# Nanobody design against a HicB-like antitoxin

The target was the HicB-like antitoxin of toxin-antitoxin system domain-containing protein from the Microgenomates group.

Target sequence: MSKTPPRLTDKFQIQKKRVILDTMKTNILKYNVIIKKEDKYFVAYVPTLGISDFGKSLEEAKKNVKAAITVHVEGLIKTKSEVPPPDNEDFYISQAEITINKNPKFAY

Starting nanobody, numbered sequentially along the chain: QVQLQESGGGLVQPGGSLRLSCAASGTGFRLKVLGWYRQAPGKERELVASISALGRTYYAESVEGRFTISRDNVKNTLYLQMNSLKPEDTAMYYCRDSSGSSWGQGTQVTVSS

Predicted structure:
């Protein structure tokens, strides 16, 4: 969230508020989620953590994998294990369609 | 990467029970969504049941109340307990993880009156 301070006094207030938030030890972590519809449900996969979950809708799968991420990361912290770093860069997925005049042999 | 091998199929009378097993090797078993699928003669392969890392389960309507999916993260094994079997349950049964791209040989379940 970006805040545009109009005066010098407002800059002091923003900086003081930032220091207070740092002492509350709140951490927001972001991990990329890939969701694929499989048959009757949606499977959500988190590449950085290797964890998956599912739901009967896109929104349910997102909710469920968020819970799975939370439980997994909290478990790593509790055991003093290393936590894979959060995904900070923007991430985009698209499809490219090609036309081929020969029948390929697919690797399964 | 998780590699999976099915077993426990057989011939059984209607109303009978079987327990299918799926032995896993490799890494990541405990974090994956795991599922049982089946394919009857002349039909498309269908999802029967799934279980998530946190133990959330899904069942196809045709098997709910009769089949139970479970996982043993110590033995790295997925199970399907099939009770009250019907002739309609006759199929080749496969286990699969959510990241898998290929199917094994499966285990045959035949329910005949």
């Amino acid at each position: 969230m970006s805040k545009t301070p109009p005066r010098l006094t407002d800059k002091f207030q923003i900086q003081k508020k930032r220091v207070i938030l740092d002492t509350m030890k709140t951490n927001i972590l972001k991990y990329n989620v890939i969701i694929k519809k499989e048959d009757k449900y949606f499977v959500a996969y988190v590449p950085t953590l290797g964890i998956s979950d599912f739901g009967k809708s896109l929104e349910e799968a997102k909710k469920n994998v968020k819970a799975a991420i939370t439980v997994h990361v909290e478990g790593l912290i509790k055991t003093k294990s290393e936590v894979p770093p959060p995904d900070n860069e923007d991430f985009y997925i698209s499809q490219a369609e090609i036309t081929i005049n020969k029948n390929p042999k697919f690797a399964y | 990467q998780v590699q999976l091998q099915e077993s426990g199929g057989g011939l059984v009378q209607p109303g009978g029970s079987l327990r299918l097993s799926c032995a896993a090797s490799g890494t990541g078993f405990r974090l994956k969504v795991l599922g049982w699928y089946r394919q009857a003669p002349g039909k498309e392969r269908e999802l029967v049941a799934s279980i998530s890392a946190l133990g959330r389960t899904y069942y196809a309507e045709s098997v709910e109340g009769r089949f139970t999916i479970s996982r043993d993260n110590v033995k790295n094994t997925l199970y399907l307990q099939m009770n009250s079997l019907k002739p309609e349950d006759t199929a080749m049964y496969y286990c699969r993880d959510s990241s898998g791209s290929s199917w094994g040989q499966g285990t045959q379940v035949t329910v005949s009156s």

Nothing was measured in a laboratory: all structures were computed, and each effect was judged from how a model rated the predicted interface.

## The CDR loops

The first mutant combined Arg56His and Thr57Val in the binder's CDR2. The starting design could not be placed reliably on the target, so neither old residue had known partners. Predicted affinity was lower, and the start remained the running best. The mutant had no dependable placement either, leaving the loss unexplained and the two swaps inseparable.

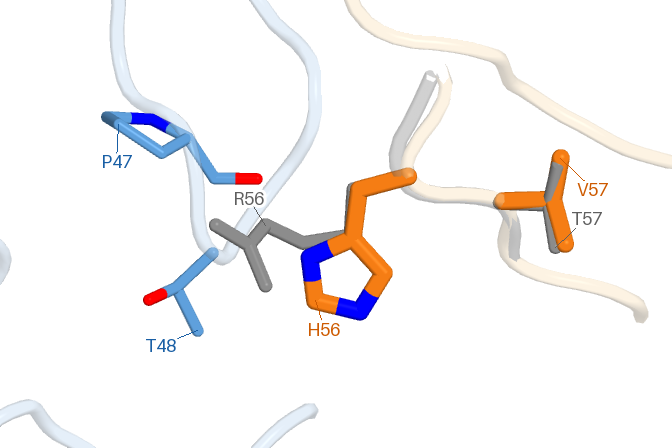
Arg56His and Thr57Val near target Pro47 and Thr48, with the old binder laid onto the new pose, old side chains in gray, new ones in orange and target residues in blue. The close-ups each come from a single predicted structure, whose polar contacts are dashed; a bond that most other predictions lack is treated as absent in the text.

Val33Asn replaced a branched hydrophobic residue in CDR1, whose contacts were likewise unknown, with a polar amide. The swap was predicted to be damaging and was dropped. The binder's position stayed too uncertain for contacts to supply a reason.

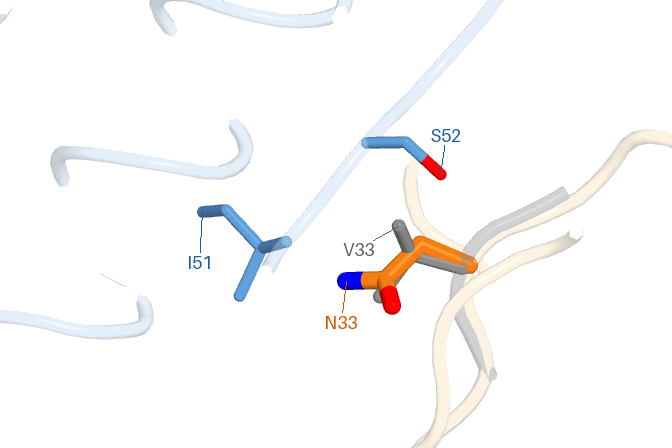
Val33Asn near target Ile51 and Ser52, with the old binder laid onto the new pose.

Val33Gln put a longer amide in place of the same valine. Predicted binding was reduced. Again no trustworthy complex emerged, although the two results together suggested that an amide suited this position poorly.

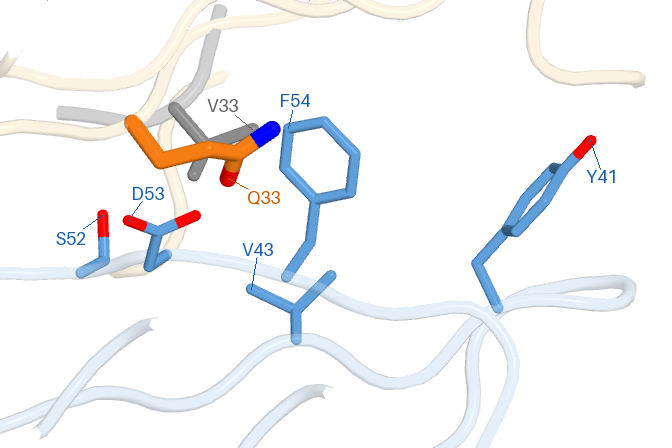
Val33Gln with target Tyr41, Val43, Ser52, Asp53 and Phe54.

Tyr58Leu in CDR2 came with Ser101Ile in CDR3, replacing two hydroxyl-bearing residues of unknown contacts with aliphatic ones. The pair was predicted to be tolerated but brought no gain, so it was not kept. The added hydrophobic surface did not settle the binder's placement.

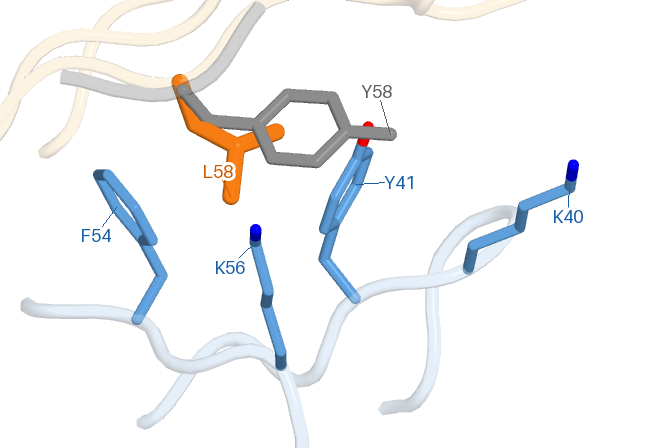
Tyr58Leu with target Lys40, Tyr41, Phe54 and Lys56.

Leu54Met exchanged a CDR2 leucine, with no established partners, for a more flexible side chain of similar size. Predicted binding was essentially unchanged, and leucine stayed. With the complex still ill-defined, this said little about the position's preferences.

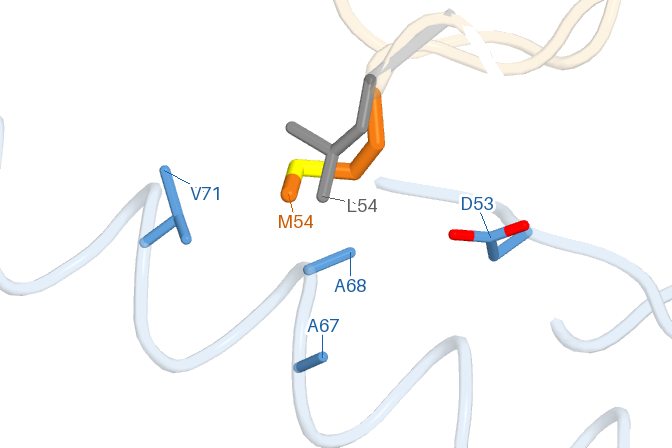
Leu54Met with target Asp53, Ala67, Ala68 and Val71.

Ser98Ile enlarged a CDR3 residue that also lacked assignable contacts. Predicted affinity stayed about level, and the swap was not carried forward. The model did now place the binder, with Ile98 against target Glu38 and Val43. Valine is a natural partner for isoleucine and a charged glutamate is less so, which may explain why the contact brought no clear benefit.

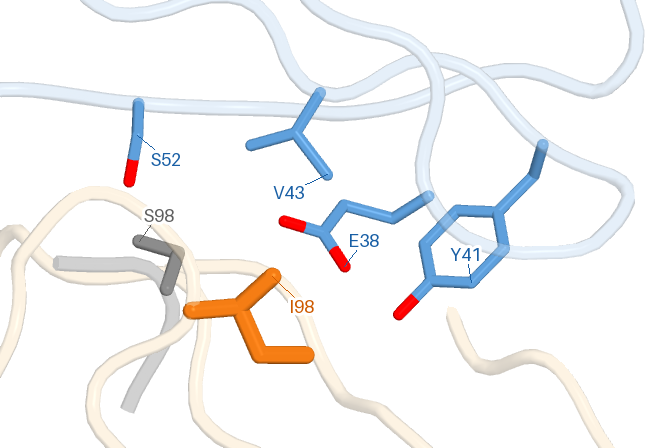
Ser98Ile with target Glu38, Tyr41, Val43 and Ser52.

Leu31Thr and Val33Lys made CDR1 more polar at two positions whose partners in the running best were unknown. Together they were predicted to be damaging and were discarded. No reliable pose was available to explain the loss or to assign it to either swap.

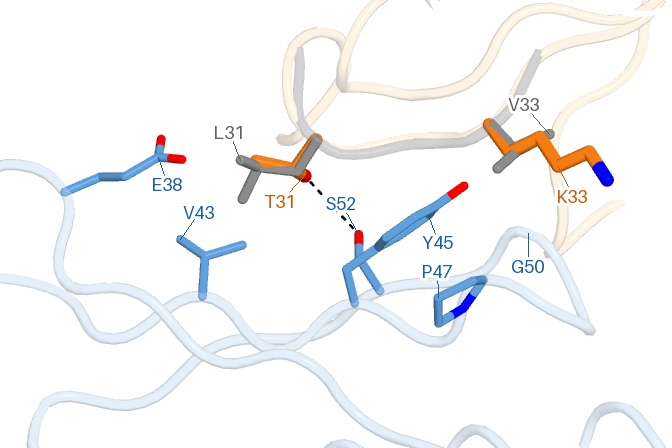
Leu31Thr and Val33Lys near target Glu38, Val43, Tyr45, Pro47, Gly50 and Ser52, with the old binder laid onto the new pose.

## The target sheet around Lys36 and Phe54

Ser99Phe introduced an aromatic ring into CDR3, where the serine had no defined contacts. Predicted binding was improved, and this mutant became the running best. The binder now had a definite position, with Phe99 lying against target Ile34, Lys36, Val43 and Tyr45 and its backbone hydrogen-bonded to Lys36. These strand residues offer aliphatic and aromatic surface, including the stem of the lysine. A broad ring could probably cover that patch and anchor the loop as serine could not.

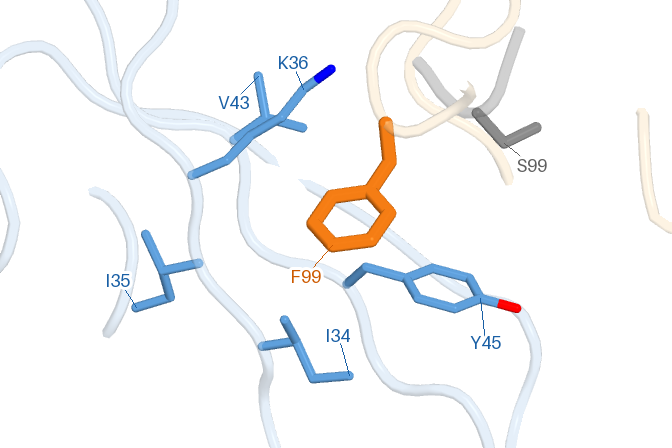
Ser99Phe with target Ile34, Ile35, Lys36, Val43 and Tyr45.

Thr57Tyr placed a ring in CDR2, where the threonine only grazed target Phe54. The swap was predicted to be tolerated, without an advantage, and was left behind. Tyrosine made equally marginal contact with Phe54, suggesting that this position sat at the fringe of the interface. Elsewhere, binder Leu47 reached target Asp39 and binder Arg56 hydrogen-bonded to target Asn64, to no net predicted effect.

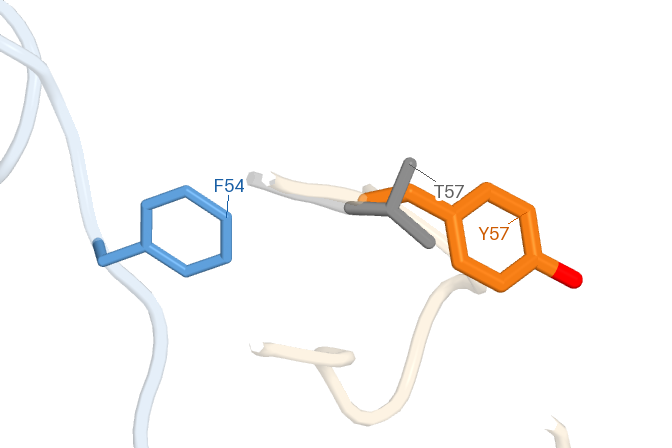
Thr57Tyr with target Phe54.

Phe99Thr substituted a small polar residue for the ring that covered target Ile34, Lys36, Val43 and Tyr45. Predicted affinity was lower, so phenylalanine was retained. Thr99 touched only Tyr45, and the position's backbone hydrogen bond to Lys36 was gone. Like serine, threonine appeared too small to span the patch.

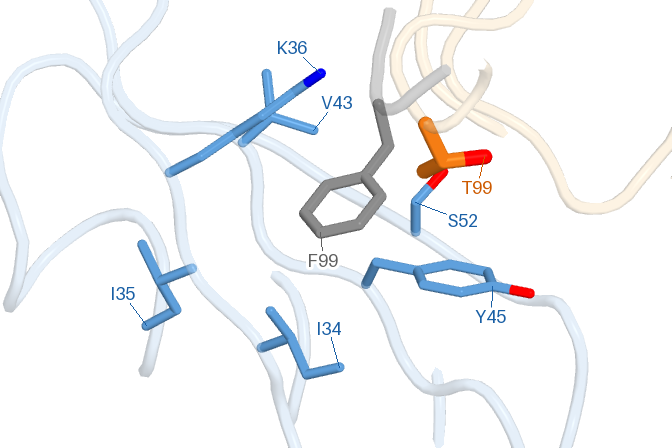
Phe99Thr with target Ile34, Ile35, Lys36, Val43, Tyr45 and Ser52.

Gly100Arg added a long, positive side chain to a CDR3 residue whose backbone hydrogen-bonded to target Lys36. There was no appreciable change in predicted binding, and glycine stayed. Arg100 merely brushed Lys36, and the backbones of binder residues 98 and 100 no longer bonded to it. Binder Arg56 gained a hydrogen bond to the backbone of target Phe54, which may have compensated.

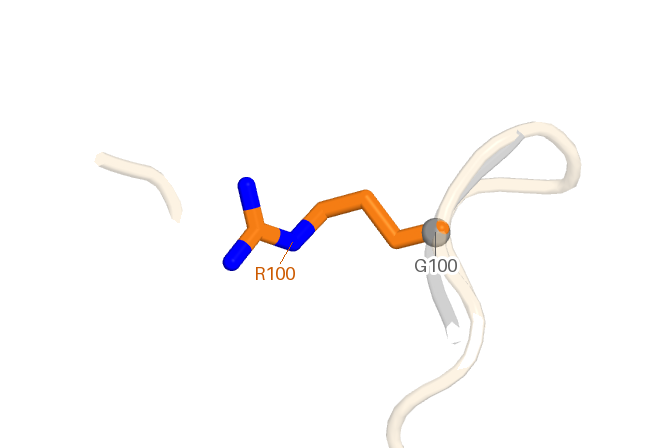
Gly100Arg, with no target residue close enough to be drawn.

Ile51Pro altered a binder residue at the start of CDR2 that had only glancing contact with target Phe54. Predicted affinity was far lower, and the mutant was rejected. The binder could no longer be placed with confidence. So slight a contact hardly explained the loss. More likely, proline, which restricts the backbone and lacks an amide hydrogen, distorted the strand supporting CDR2.

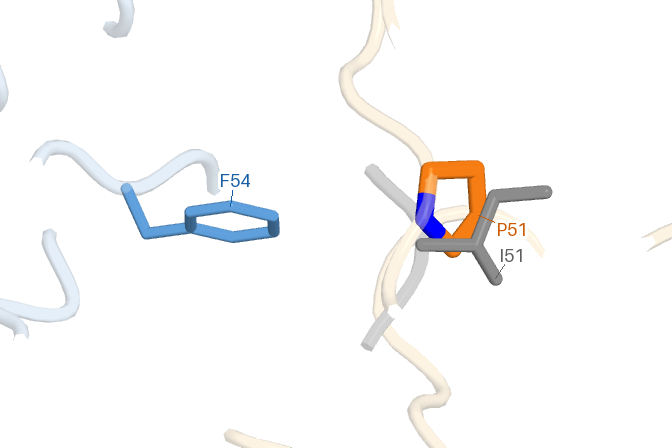
Binder Ile51Pro with target Phe54.

## The target strands at Tyr41 and Ser52

Val33Ser in CDR1 was paired with Ser50Leu in CDR2. Val33 had rested against target Ser52, Asp53 and Phe54, with a backbone hydrogen bond to Ser52, while Ser50 had touched and hydrogen-bonded to target Tyr41. The combination was predicted to be advantageous and became the running best.

Ser33 kept the backbone bond and the contacts with target Ser52 and Asp53. Leu50 gave up the hydrogen bond but lay against both Tyr41 and Phe54, plausibly a good match of an aliphatic side chain to aromatic rings. Binder Tyr58 gained contact with target Lys56, while binder Tyr37 lost target Glu38 and binder Arg56 moved off Phe54. This mutant alone could not divide the credit between the swaps.

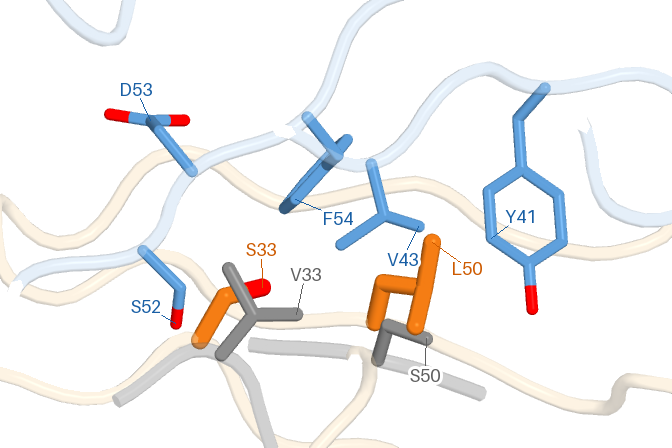
Val33Ser and Ser50Leu with target Tyr41, Val43, Ser52, Asp53 and Phe54.

Ser98Ala removed the hydroxyl from a CDR3 residue that only skimmed target Lys36, Glu38, Val43 and Ser52. Predicted affinity was higher, making this the new running best. Ala98 sat against Val43, where a small nonpolar group probably fitted better than a hydroxyl without a partner. The earlier isoleucine had also reached Val43 without benefit, so size may have mattered too, although the background differed.

CDR1 shifted as well. The Ser33 side chain gained a hydrogen bond to the backbone of target Ser52 and traded contact with Asp53 for Phe54, while binder Lys32 lost its bond to the backbone of target Gly50.

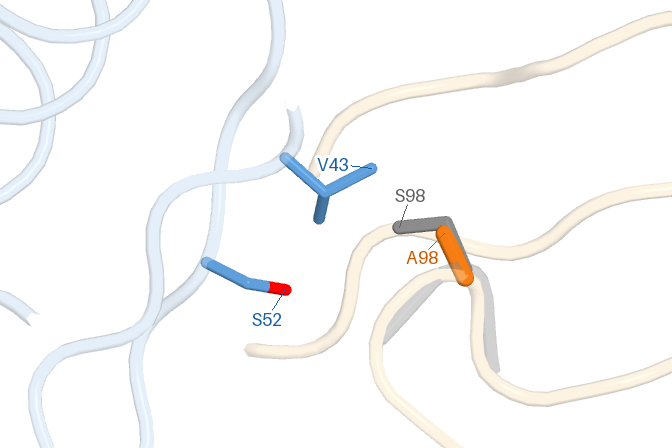
Ser98Ala with target Val43 and Ser52.

Leu50Ser and Phe99Thr were then made together. The leucine had contacted target Tyr41 and Phe54, and the phenylalanine had covered target Ile34, Lys36, Val43 and Tyr45. Predicted binding was greatly reduced, and neither swap was kept. The model lost any dependable placement, probably because two hydrophobic contact sites were stripped at once. Phe99Thr had already been unfavorable alone, so the share due to Leu50Ser remained uncertain.

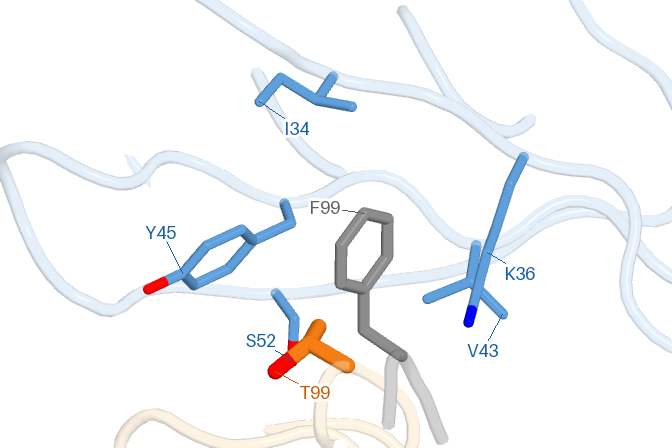
Phe99Thr with target Ile34, Lys36, Val43, Tyr45 and Ser52.

Ser33Val restored the original CDR1 residue. The serine had touched target Ser52 and Phe54, bonding to Ser52 through both its backbone and its hydroxyl. The reversal was predicted to be damaging, so serine stayed. Val33 kept the backbone bond and both contacts, and even added Asp53, but had no hydroxyl to offer the target backbone. This isolated a benefit of serine in this background. Since asparagine and glutamine had fared worse than valine in the starting design, the likely requirement was a short hydrogen-bonding side chain, and polarity alone did not suffice.

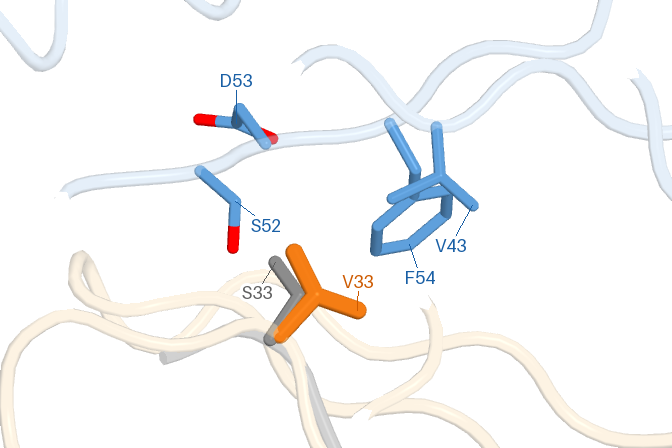
Ser33Val with target Val43, Ser52, Asp53 and Phe54.

## The target helix and the sheet near Glu38

Leu34Met in CDR1 accompanied Ala53Phe in CDR2. Leu34 had no persistent contact with the target, and Ala53 only just reached target Ser52. Predicted binding was improved, and both swaps entered the running best. Met34 still made no lasting contact, whereas Phe53 lay against Ala68 and His72 on the target helix. Binder Arg56 also gained contact with target Phe54 and a hydrogen bond to Asn64, while binder Leu31 lost target Gly50. Extending the interface along the helix with a ring was the more obvious explanation, but neither swap was tested alone, and Met34 could have acted from within the nanobody.

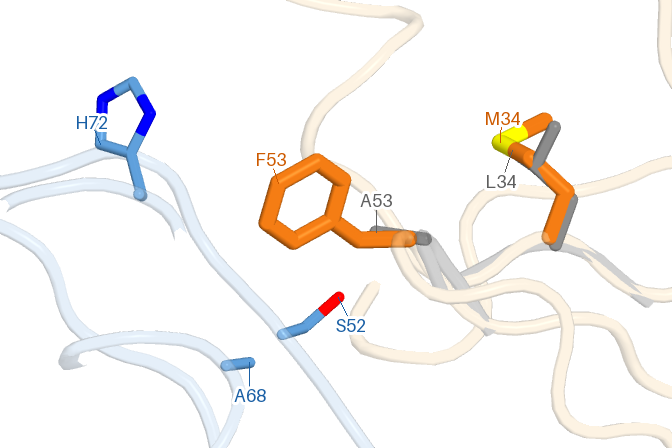
Ala53Phe and Leu34Met with target Ser52, Ala68 and His72.

Arg96Tyr replaced a CDR3 arginine that formed a salt bridge with target Glu38 while sitting near the like charge of target Lys36. The swap was predicted to be severely damaging and was dropped. Tyr96 made only faint contact with Glu38 and Tyr41, and binder Gly100 lost its backbone hydrogen bond to Lys36. The salt bridge, and perhaps the loop position it supported, apparently outweighed any repulsion from the lysine.

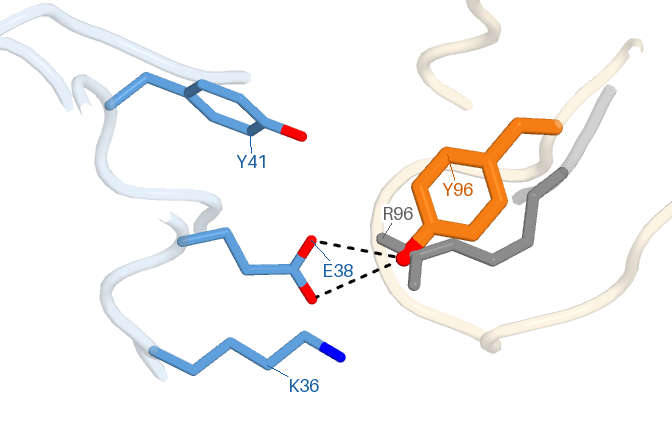
Arg96Tyr with target Lys36, Glu38 and Tyr41.

Thr57Met and Ala98Met lengthened two binder side chains, the first lightly touching target Phe54 and the second resting on target Val43. Predicted affinity was lower, and the running best stood. Met57 had no consistent target contact, and Met98 reached only Val43, as alanine had. Binder Tyr58 gained contact with target Tyr41, but binder Tyr37 lost its hydrogen bond to that residue. Crowding at position 98 was a possible cause, though the swaps were not separated.

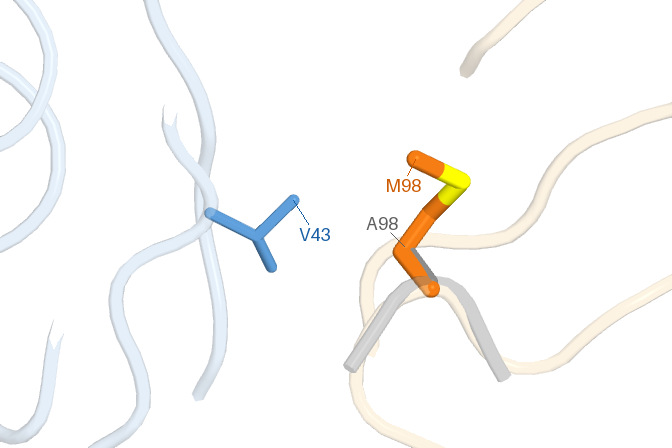
Ala98Met with target Val43.

## The assembled interface

The best design overall carried Val33Ser, Leu34Met, Ser50Leu, Ala53Phe, Ser98Ala and Ser99Phe. Its predicted affinity was far higher than that of the start, and its interface was modelled with confidence.

Final nanobody: QVQLQESGGGLVQPGGSLRLSCAASGTGFRLKSMGWYRQAPGKERELVALISFLGRTYYAESVEGRFTISRDNVKNTLYLQMNSLKPEDTAMYYCRDAFGSSWGQGTQVTVSS

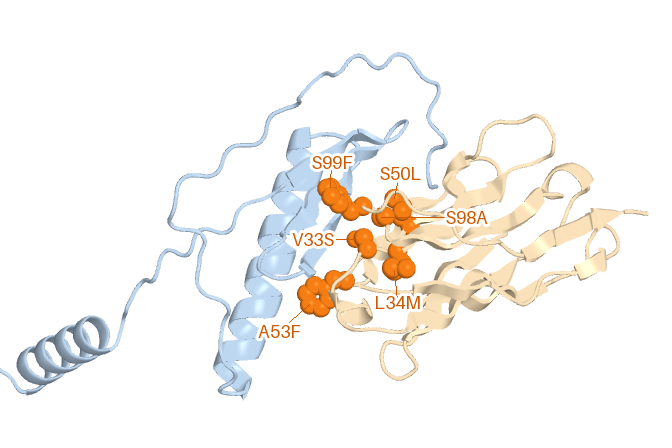
The whole final complex, with the target in pale blue, the binder in pale orange and the side chains that differ from the start as orange spheres.

The predictions favored a binder that covered the target's sheet and reached onto the neighboring helix. In CDR3, the clearest preferences were a large hydrophobic ring at position 99, over target Ile34, Lys36, Val43 and Tyr45, and a positive arginine at 96, paired with target Glu38. A small nonpolar residue suited position 98 beside target Val43, while the backbones of residues 99 and 100 bonded to target Lys36.

In CDR1, they favored serine at 33, hydrogen-bonded to target Ser52. Binder Leu31 formed a backbone-to-backbone bond with that same residue and touched target Ile51 and His72.

In CDR2, the favored design had leucine at 50 against target Tyr41 and Phe54, and phenylalanine at 53 against target Ala68 and His72, each supported only by paired swaps. Binder Leu54 met the helix at Ala68 and Val71, Arg56 formed a salt bridge with target Asp53 and a hydrogen bond to Asn64, and Tyr58 touched target Phe54 and Lys56. Framework residues Tyr37 and Leu47 engaged target Tyr41. These supporting contacts were modelled, but their individual worth was not established.

The predictions argued against small polar residues at binder position 99, losing the charge at 96, proline at 51, and amides or a return to valine at 33. Extra bulk at 57, 98 or 100 brought no predicted gain.